# Side-chain changes in an antibody against a ferredoxin subunit

The target was the non-heme iron oxygenase ferredoxin subunit from an Acidobacteriota bacterium: MPFVPALPLSALPEGERVGIRLGGHEIVLFRVDGRIHAFEDRCPHLGARLSEVGHVRAGTVICVLHCAKFDLETGRVLAIPAEEDLVRFATRVVGGTIEVELGD

The starting binder was an antibody Fv with heavy and light variable domains: VH: EVQLVESGGGLVQPGGSLRLSCAASGFTSDIYIMHWVRQAPGKGLEWVASILLNYGIKSYADSVKGRFTISADTSKNTAYLQMNSLRAEDTAVYYCARLVLFDLEDFVSPAIAYWGQGTLVTVSS VL: DIQMTQSPSSLSASVGDRVTITCRASQSVSNFLAWYQQKPGSAPSLLIYSYSNLQSGVPSRFSGSRSGTDFTLTISSLQPEDFATYYCQQSPNALLLTFGQGTKVEIK

Predicted starting complex, target first:
């Protein structure tokens, strides 16, 4: 499973998020408490872009349009109306560059 | 404490324009979703428009699409409603309102937790 | 489009009465229904969110429930300050709101 360079760590300030296209995937990155969290950049049931309407609160990702709630660490669905987990990607920071492990 | 104060209402002729302001104080750094809701004299509540302040994502009731524009200036903690091509049926008290996402054990629930006191718009010859 | 049909449009009641107001959604909806109280000359205020959760400061005589597409606001023992108009409000998302037509609760 290769890690692919995504963007410089400096391009994602603490508490911010960014949507990127990487290896054919649409990915949202969140930087929270010095950690990078990566998910597919879409809410599973409605296709909204989490880079646009995703908000992090108390260890969760909230899609503010449909009030869906997901665990920040795992992407696991925590609240209706969503019924599917977010697709999560592993991340690391190497030489000041955020890298993402694309599964397939 | 959050307070919402509307201004800019008044008497205007049909076809005219008016700009409403909603000055907010005590904004949190959380999610900022503002609505305009109107109430014609002796009638019920009617949703008009909304904005997600941080991203400028907007929504409008069919009755006002193409005539009204919601906007915000976060540096002034102020939301606006630009009303063009006004009609007699637009006569109402206009409330600004802030929607809160209540965080419950198993879900997040949207509801309007804060309302201004309203500003009257009268569209008449 | 989801339509909310609120009933009754008005009712007369005495202090101490049990009052029940119903909102029916035109189709199956989420739990995102709120109830508001509006007194004459004032802005609405939030009573209940997510059909059954009381807003802070709302007396326990107010309660909300759901059965299918029917949502109910109940006042267990009506007080003088409860004579007002009540609205339900549904939101399929945070940028779209639909209000019921309102129920005016009057002194008998």
């Amino acid at each position: 499973m290769p890690f692919v360079p995504a963007l410089p760590l400096s391009a994602l300030p603490e508490g911010e998020r960014v949507g990127i296209r990487l290896g054919g995937h649409e990915i949202v990155l969140f930087r929270v408490d010095g950690r990078i969290h990566a998910f597919e950049d879409r809410c599973p049931h409605l296709g909204a872009r989490l880079s646009e309407v995703g908000h992090v609160r108390a260890g969760t990702v909230i899609c503010v349009l449909h009030c869906a709630k997901f665990d920040l660490e795992t992407g696991r669905v925590l609240a209706i109306p969503a019924e599917e987990d977010l697709v999560r990607f592993a991340t690391r920071v190497v030489g000041g560059t955020i890298e993402v492990e694309l599964g397939d | 404490e959050v307070q919402l104060v509307e201004s800019g209402g008044g008497l205007v002729q049909p076809g005219g324009s008016l700009r409403l302001s909603c000055a907010a104080s005590g904004f949190t750094s959380d999610i900022y979703i503002m609505h305009w809701v109107r109430q014609a004299p002796g009638k019920g509540l009617e949703w008009v428009a909304s904005i997600l302040l941080n991203y400028g994502i907007k929504s409008y009731a069919d009755s006002v699409k193409g005539r009204f524009t919601i906007s915000a200036d976060t540096s002034k903690n102020t939301a606006y409603l630009q009303m063009n091509s006004l009609r007699a049926e637009d006569t109402a008290v206009y409330y600004c309102a802030r929607l809160v996402l209540f965080d419950l054990e198993d879900f997040v629930s949207p509801a309007i937790a804060y309302w201004g006191q309203g500003t009257l718009v009268t569209v008449s010859s | 489009d989801i339509q909310m049909t609120q009933s009754p449009s008005s009712l007369s009641a005495s202090v101490g009465d049990r009052v029940t107001i119903t909102c029916r959604a035109s189709q199956s909806v989420s739990n995102f229904l709120a109830w508001y109280q509006q007194k004459p000359g004032s802005a609405p205020s939030l009573l209940i969110y997510s059909y059954s959760n009381l807003q802070s400061g709302v007396p326990s005589r107010f309660s909300g429930s759901r059965s299918g597409t029917d949502f109910t606001l109940t006042i267990s023992s009506l007080q003088p300050e409860d004579f007002a108009t009540y609205y339900c409000q549904q939101s399929p998302n945070a940028l779209l709101l639909t209000f019921g037509q309102g129920t005016k609760v009057e002194i008998k």

Numbering is sequential along each chain, and antibody residues are labelled heavy or light. All structures and effects on binding came from a prediction model, and none was measured.

The target site included strand residues R17, H55, R57, I62, C67 and K69, helical E52 and V53, and loops spanning V64 to H66 and L78 to P81. Initially, the heavy chain met the basic side chains, H55, I62 and V64, the light chain met L65 and P81, and both touched C67. Each variant was built on the best design so far, the current lead, and compared with it.

## Light F32G

Light F32G, in CDR-L1, lowered predicted affinity. The phenylalanine had rested against target C67 and P81, whereas the glycine variant could not be placed with confidence. Glycine has no side chain to cover these nonpolar groups, which probably explains the loss. The starting design remained the lead.

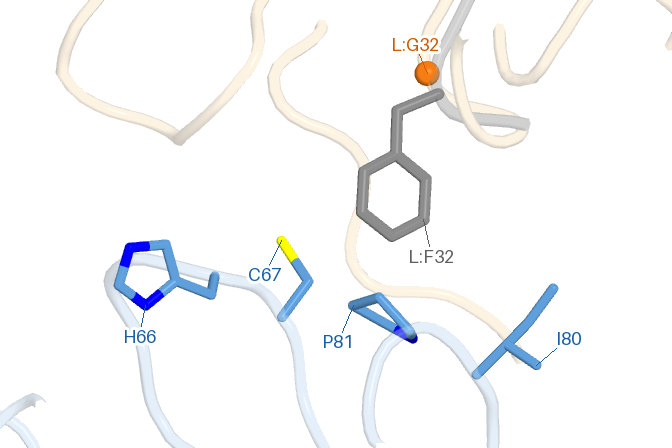
Light F32G near target H66, C67, I80 and P81, with the old side chain gray, the new one orange and target residues blue. Throughout, dashed lines are the polar contacts of just the one model drawn; only those that persist from model to model count as bonds in the text.

## Heavy F107R and light A94S

Heavy F107R with light A94S gave a predicted gain and became the current lead. In CDR-L3, serine kept alanine's backbone hydrogen bond with target L65 and added a bond to the V64 backbone, as a small hydroxyl side chain can. In CDR-H3, the phenylalanine had only grazed target A79 and I80, and arginine found no stable partner. Nearby, heavy F102 and D106 gained packing and a salt bridge, respectively, with target R57. The serine offers the more direct explanation, but neither change was tested alone.

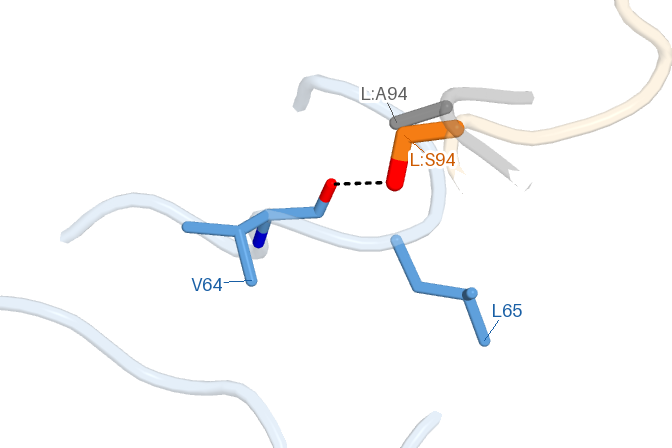
Light A94S beside target V64 and L65.

## Heavy D30E and V108W

The heavy D30E/V108W variant scored below the current lead and was dropped. Heavy D30, in CDR-H1, had by now only a faint contact with target H55 and R57, while heavy V108, in CDR-H3, lay against C67. The variant had no reliable pose. Tryptophan may have been too bulky, though the longer acid could also have contributed.

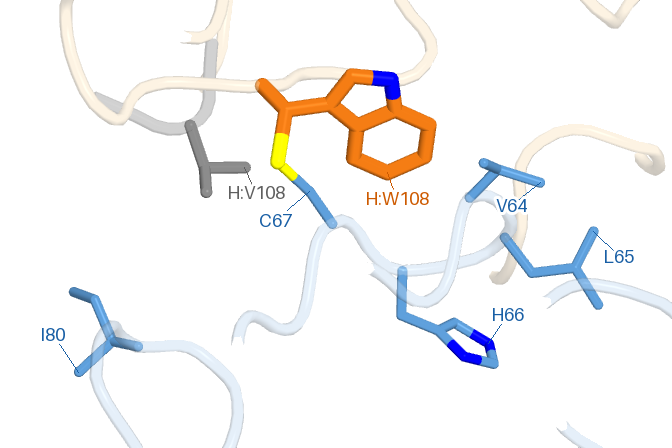
Heavy V108W with target V64, L65, H66, C67 and I80.

## Heavy F102D and D106N

With heavy F102D/D106N, both in CDR-H3, the modelled interface deteriorated. The phenylalanine had covered target R57 and I62, and the aspartate had formed salt bridges with R57 and K69. No dependable pose emerged afterwards. Moving the negative charge along the loop apparently did not compensate for losing the ring and the original pairing, and the lead stood.

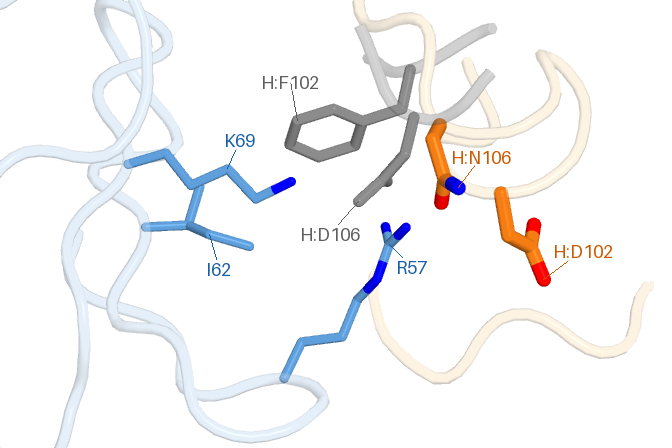
Heavy F102D/D106N in a superposed view with target R57, I62 and K69.

## Heavy I31S and V108E

Heavy I31S/V108E produced a large predicted loss and was discarded. Heavy I31, in CDR-H1, had packed against target H55 and V64, and heavy V108 against C67. The variant's placement was uncertain, but both changes put polar groups where hydrocarbon had met the target, a plausible cost.

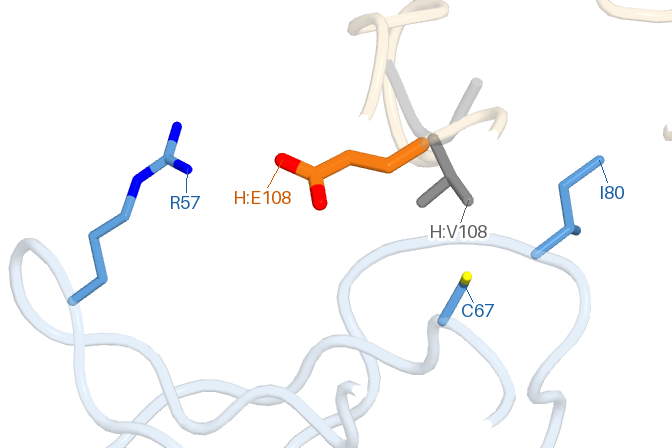
Heavy V108E in a superposed view with target R57, C67 and I80.

## Heavy D103E

Predicted affinity was higher with heavy D103E, which was carried forward. This CDR-H3 aspartate had paired with target R57 and K69 in the starting design but held no steady contact in the current lead. Glutamate formed salt bridges with both and packed against R57 and I62, suggesting that its extra methylene supplied useful reach.

The surrounding contacts shifted too. Heavy D106 exchanged its salt bridge with target R57 for a backbone hydrogen bond with I80, and heavy F102 left R57 and I62, so those earlier contacts were evidently replaceable.

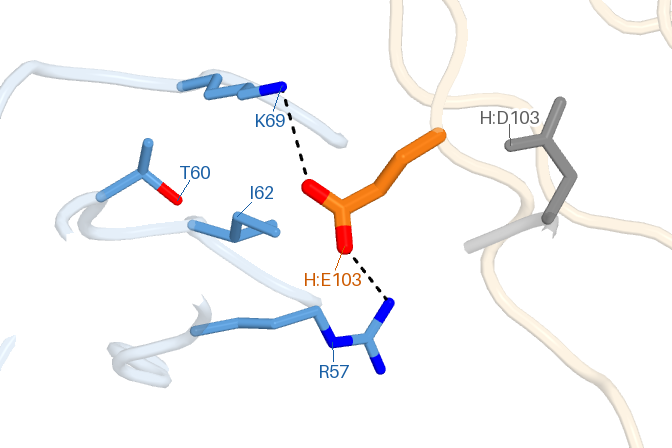
Heavy D103E in a superposed view with target R57, T60, I62 and K69.

## Heavy I31T and light L95P

Heavy I31T with light L95P scored far below the current lead and was not kept. The isoleucine had contacted target H55 and V64, and the CDR-L3 leucine had lain against L65. The variant yielded no trustworthy pose. Threonine is smaller and more polar than isoleucine, and proline could have distorted the loop beside light S94, so either might be responsible.

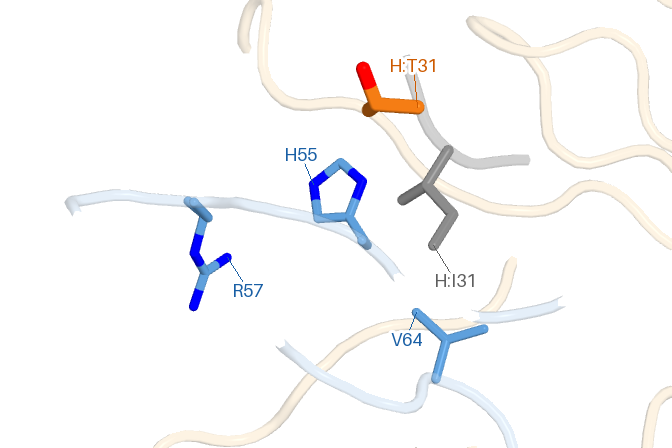
Heavy I31T near target H55, R57 and V64.

## Heavy L52D

Heavy L52D, in CDR-H2, underperformed in silico, leaving the lead unchanged. Leucine had packed against target V64, while aspartate hydrogen-bonded to H55, and heavy D30 lost its own bond to that histidine. Heavy I33, N54 and Y55 picked up contacts with target V64, H55 and the G54 backbone, respectively. These did not offset the change, perhaps because a charged group is a poor neighbour for valine.

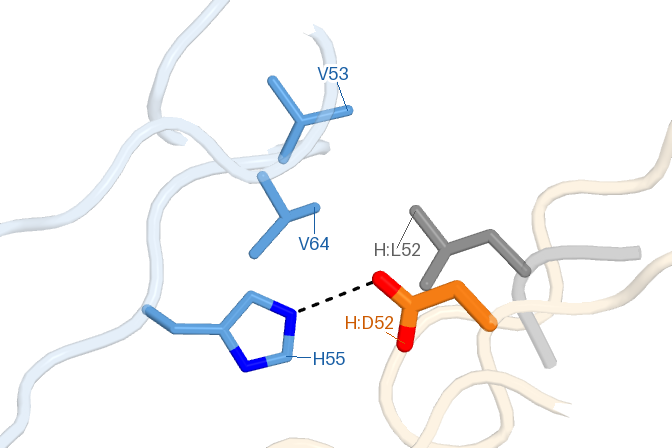
Heavy L52D with target V53, H55 and V64.

## Heavy I33F and light N31H

The modelled interface improved with heavy I33F and light N31H, and both entered the lead. In CDR-H1, phenylalanine reached target V64, where isoleucine had made no lasting contact. In CDR-L1, histidine packed against target I80, which asparagine had only brushed, and light F32 regained contact with P81. Both rings plausibly covered more nonpolar surface, although their contributions were not separated.

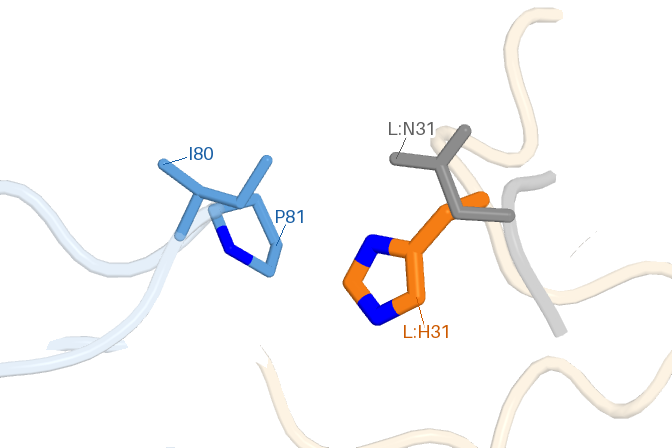
Light N31H beside target I80 and P81.

## Heavy I57R and light S94E

Predicted affinity was much lower for heavy I57R with light S94E, and the pair was dropped. The CDR-H2 arginine formed a salt bridge with target E52, which isoleucine had scarcely touched. However, glutamate lost the serine's hydrogen bonds to the target V64 and L65 backbone, and heavy I31 lost contact with V64. A long acid probably fitted poorly against this hydrophobic loop, outweighing any benefit from the new ion pair.

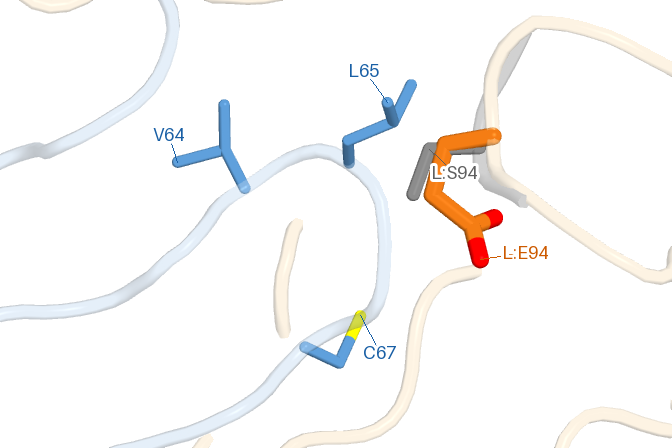
Light S94E near target V64, L65 and C67.

## Heavy S29L and light F32W

Combining heavy S29L with light F32W led to a predicted loss, so the lead was retained. In CDR-H1, serine's marginal contact with target R57 gave way to a leucine without a steady partner. Tryptophan kept target C67 but packed against H66 instead of P81, while heavy Y55 gained a hydrogen bond to the G54 backbone. Together with the glycine variant, this suggested that light 32 suits a ring spanning target C67 and P81, though the leucine may share the blame.

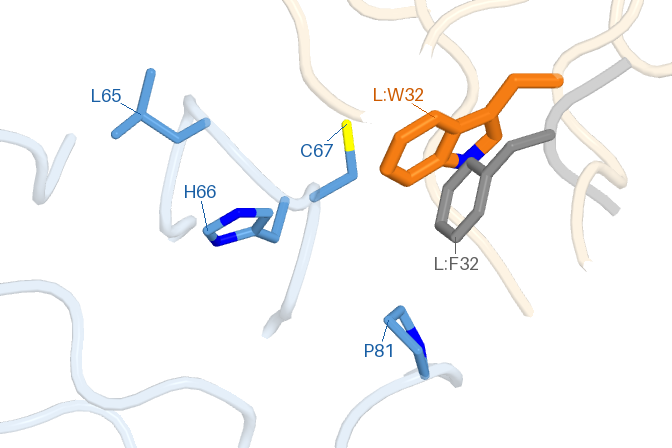
Light F32W with target L65, H66, C67 and P81.

## Heavy I31V and light H31K

Heavy I31V with light H31K fell far below the current lead in silico and was set aside. Valine retained target H55 but lost isoleucine's contacts with R57 and V64. Lysine still packed against target I80, and heavy E103 gained packing against R57. The shorter reach at heavy 31 is the more visible explanation, but placing lysine's charge near I80 could also have mattered.

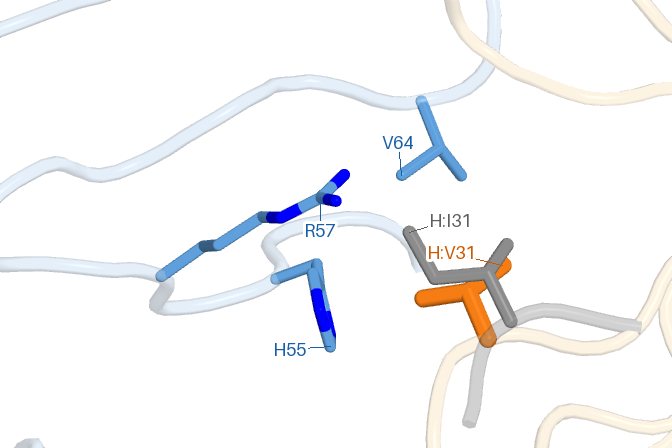
Heavy I31V beside target H55, R57 and V64.

## Heavy L52Q and light S94G

The modelled interface deteriorated sharply with heavy L52Q and light S94G, and neither was kept. Glutamine packed against target V64, which leucine only skimmed in this lead, and heavy Y55 also reached V64. Glycine, however, retained none of serine's contacts with target V64 and L65, even the bond between backbones. Losing the hydroxyl and loosening the loop may have been costly, as may the added polarity at heavy 52.

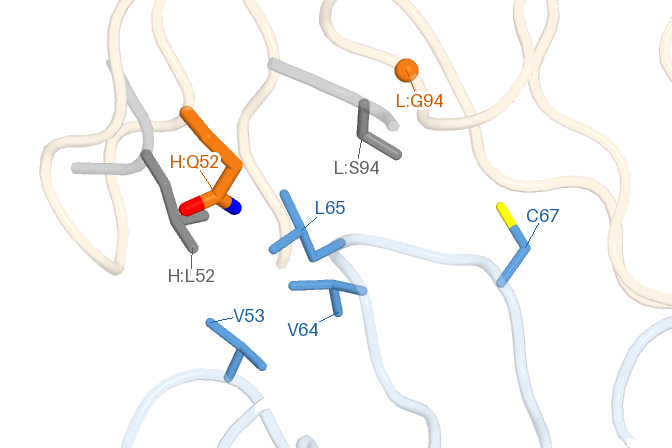
Light S94G and heavy L52Q with target V53, V64, L65 and C67.

## Heavy L101Y

On its own, heavy L101Y in CDR-H3 caused a large predicted loss and was discarded. Tyrosine kept leucine's packing against target V64, added C67 and hydrogen-bonded to the V64 backbone, while heavy D30 lost its salt bridge with R57. The local contacts do not explain so large a drop, although the bigger ring may have disturbed the wider fit.

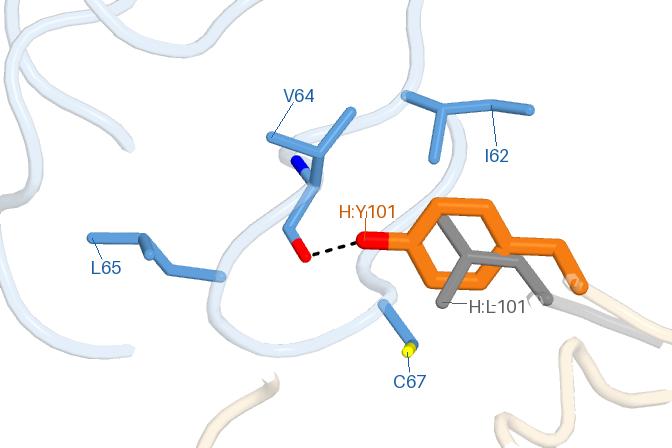
Heavy L101Y among target I62, V64, L65 and C67.

## Heavy S29E and light L96R

Heavy S29E with light L96R outperformed the current lead in silico and replaced it. Glutamate turned serine's glancing contact with target R57 into a salt bridge, supplying length and complementary charge. Neither leucine nor arginine at light 96, in CDR-L3, touched the target consistently. The salt bridge is the likelier cause, but an indirect effect of the arginine cannot be excluded.

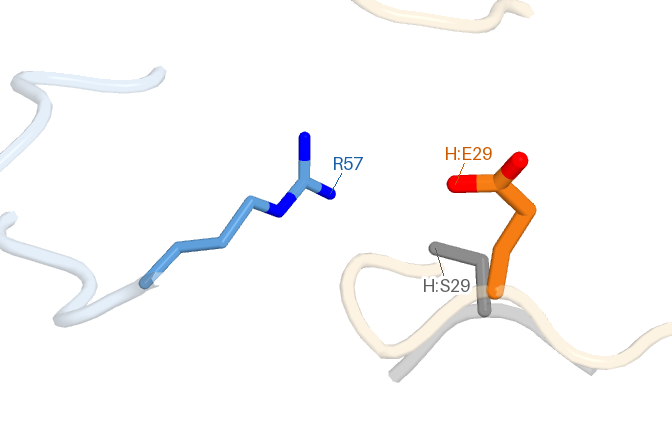
Heavy S29E beside target R57.

## Heavy E105Y and light S94L

Heavy E105Y with light S94L scored far below the current lead, which stayed in place. At heavy 105, in CDR-H3, both side chains merely grazed target L78. Leucine kept the main-chain bond with target L65 and packed against V64 and C67, but lost serine's other hydrogen bonds to the loop backbone. Extra hydrophobic bulk apparently could not replace the hydroxyl, though removing the heavy-chain acid may also have hurt.

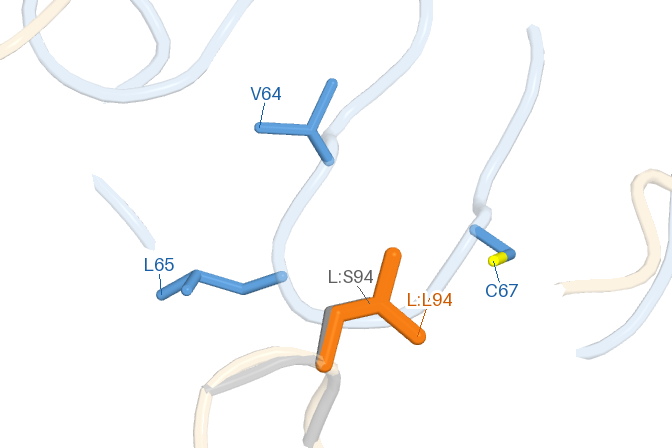
Light S94L near target V64, L65 and C67.

## Heavy I112L

Heavy I112L left predicted affinity essentially unchanged and was not adopted. Neither residue at this CDR-H3 position had a stable target contact, consistent with a conservative swap away from the interface.

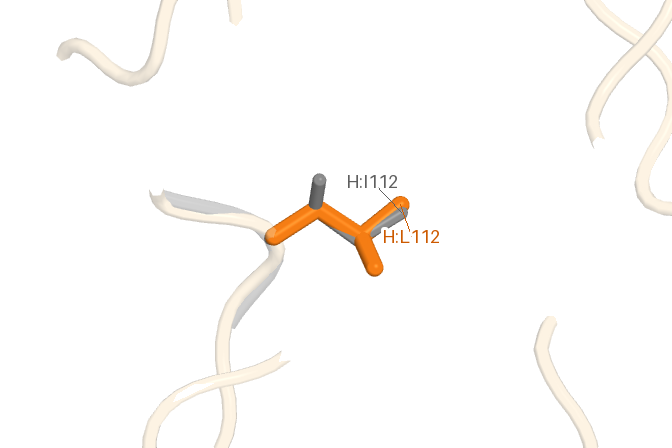
Heavy I112L, with no target residue near enough to be drawn.

## Heavy Y55E and I112L

Heavy Y55E/I112L scored about level with the current lead and did not displace it. The CDR-H2 tyrosine had hydrogen-bonded to target R17 and H55 and packed against R17 and E52. Glutamate kept the H55 bond and formed a salt bridge with R17, while heavy L112 again made no steady contact. Heavy D30 and I31 lost their contacts with target H55, and heavy Y32 gained packing against H55 and R57. These exchanges seem to have roughly cancelled.

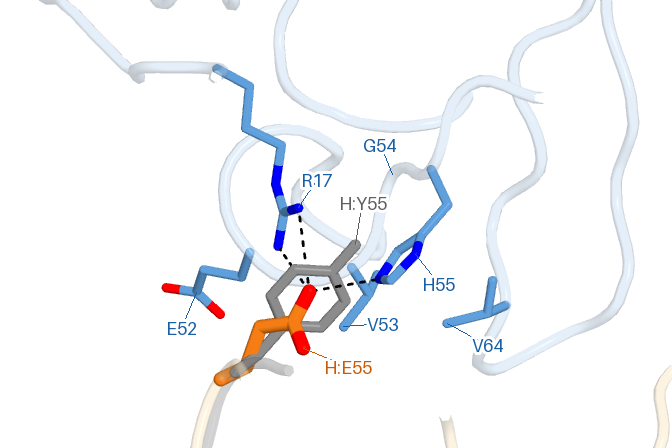
Heavy Y55E with target R17, E52, V53, G54, H55 and V64.

## The final design

The best design carried heavy S29E/I33F/D103E/F107R and light N31H/A94S/L96R. It scored far above the starting antibody, and its interface was predicted with confidence.

Its sequence was: VH: EVQLVESGGGLVQPGGSLRLSCAASGFTEDIYFMHWVRQAPGKGLEWVASILLNYGIKSYADSVKGRFTISADTSKNTAYLQMNSLRAEDTAVYYCARLVLFELEDRVSPAIAYWGQGTLVTVSS VL: DIQMTQSPSSLSASVGDRVTITCRASQSVSHFLAWYQQKPGSAPSLLIYSYSNLQSGVPSRFSGSRSGTDFTLTISSLQPEDFATYYCQQSPNSLRLTFGQGTKVEIK

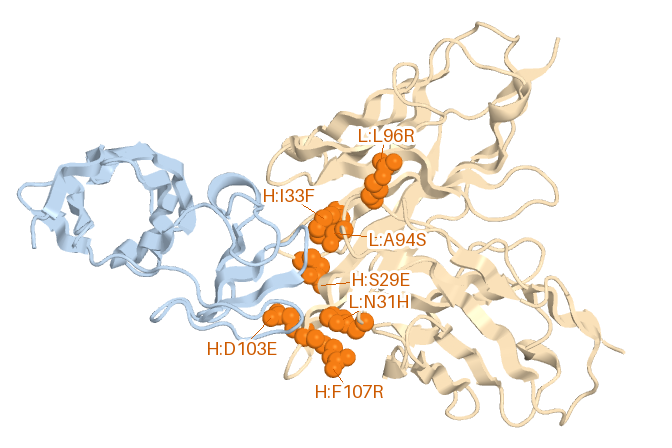
The final complex, with the target pale blue, the binder pale orange and side chains differing from the start as orange spheres.

## What the predictions favor at this site

The predictions favored acids able to reach the target's basic side chains: heavy E29 and D30 at R57, and heavy E103 at R57 and K69. Only the glutamate at heavy 103 was shown to help in isolation. At target R17, either tyrosine or glutamate served at heavy 55.

Around target V64, they favored nonpolar packing from heavy I31, F33, L52 and L101. Heavy V108 and P110 covered target C67, light F32 spanned C67 and P81, and light L95 lay against L65. Light H31 and heavy R107 packed against target I80, whose backbone bonded with that of heavy D106. The target backbone at V64 and L65 appeared to suit a small hydrogen-bonding side chain, serine, at light 94.

The clearest changes to avoid, each tested alone, were glycine at light 32, aspartate at heavy 52 and tyrosine at heavy 101. Paired changes also argued, less directly, against shrinking heavy I31, putting a bulky or charged residue at heavy 108, or replacing light S94 with glycine, glutamate or leucine. Overall, the predictions favored side chains of matching size and polarity, and new contacts did not by themselves ensure a gain.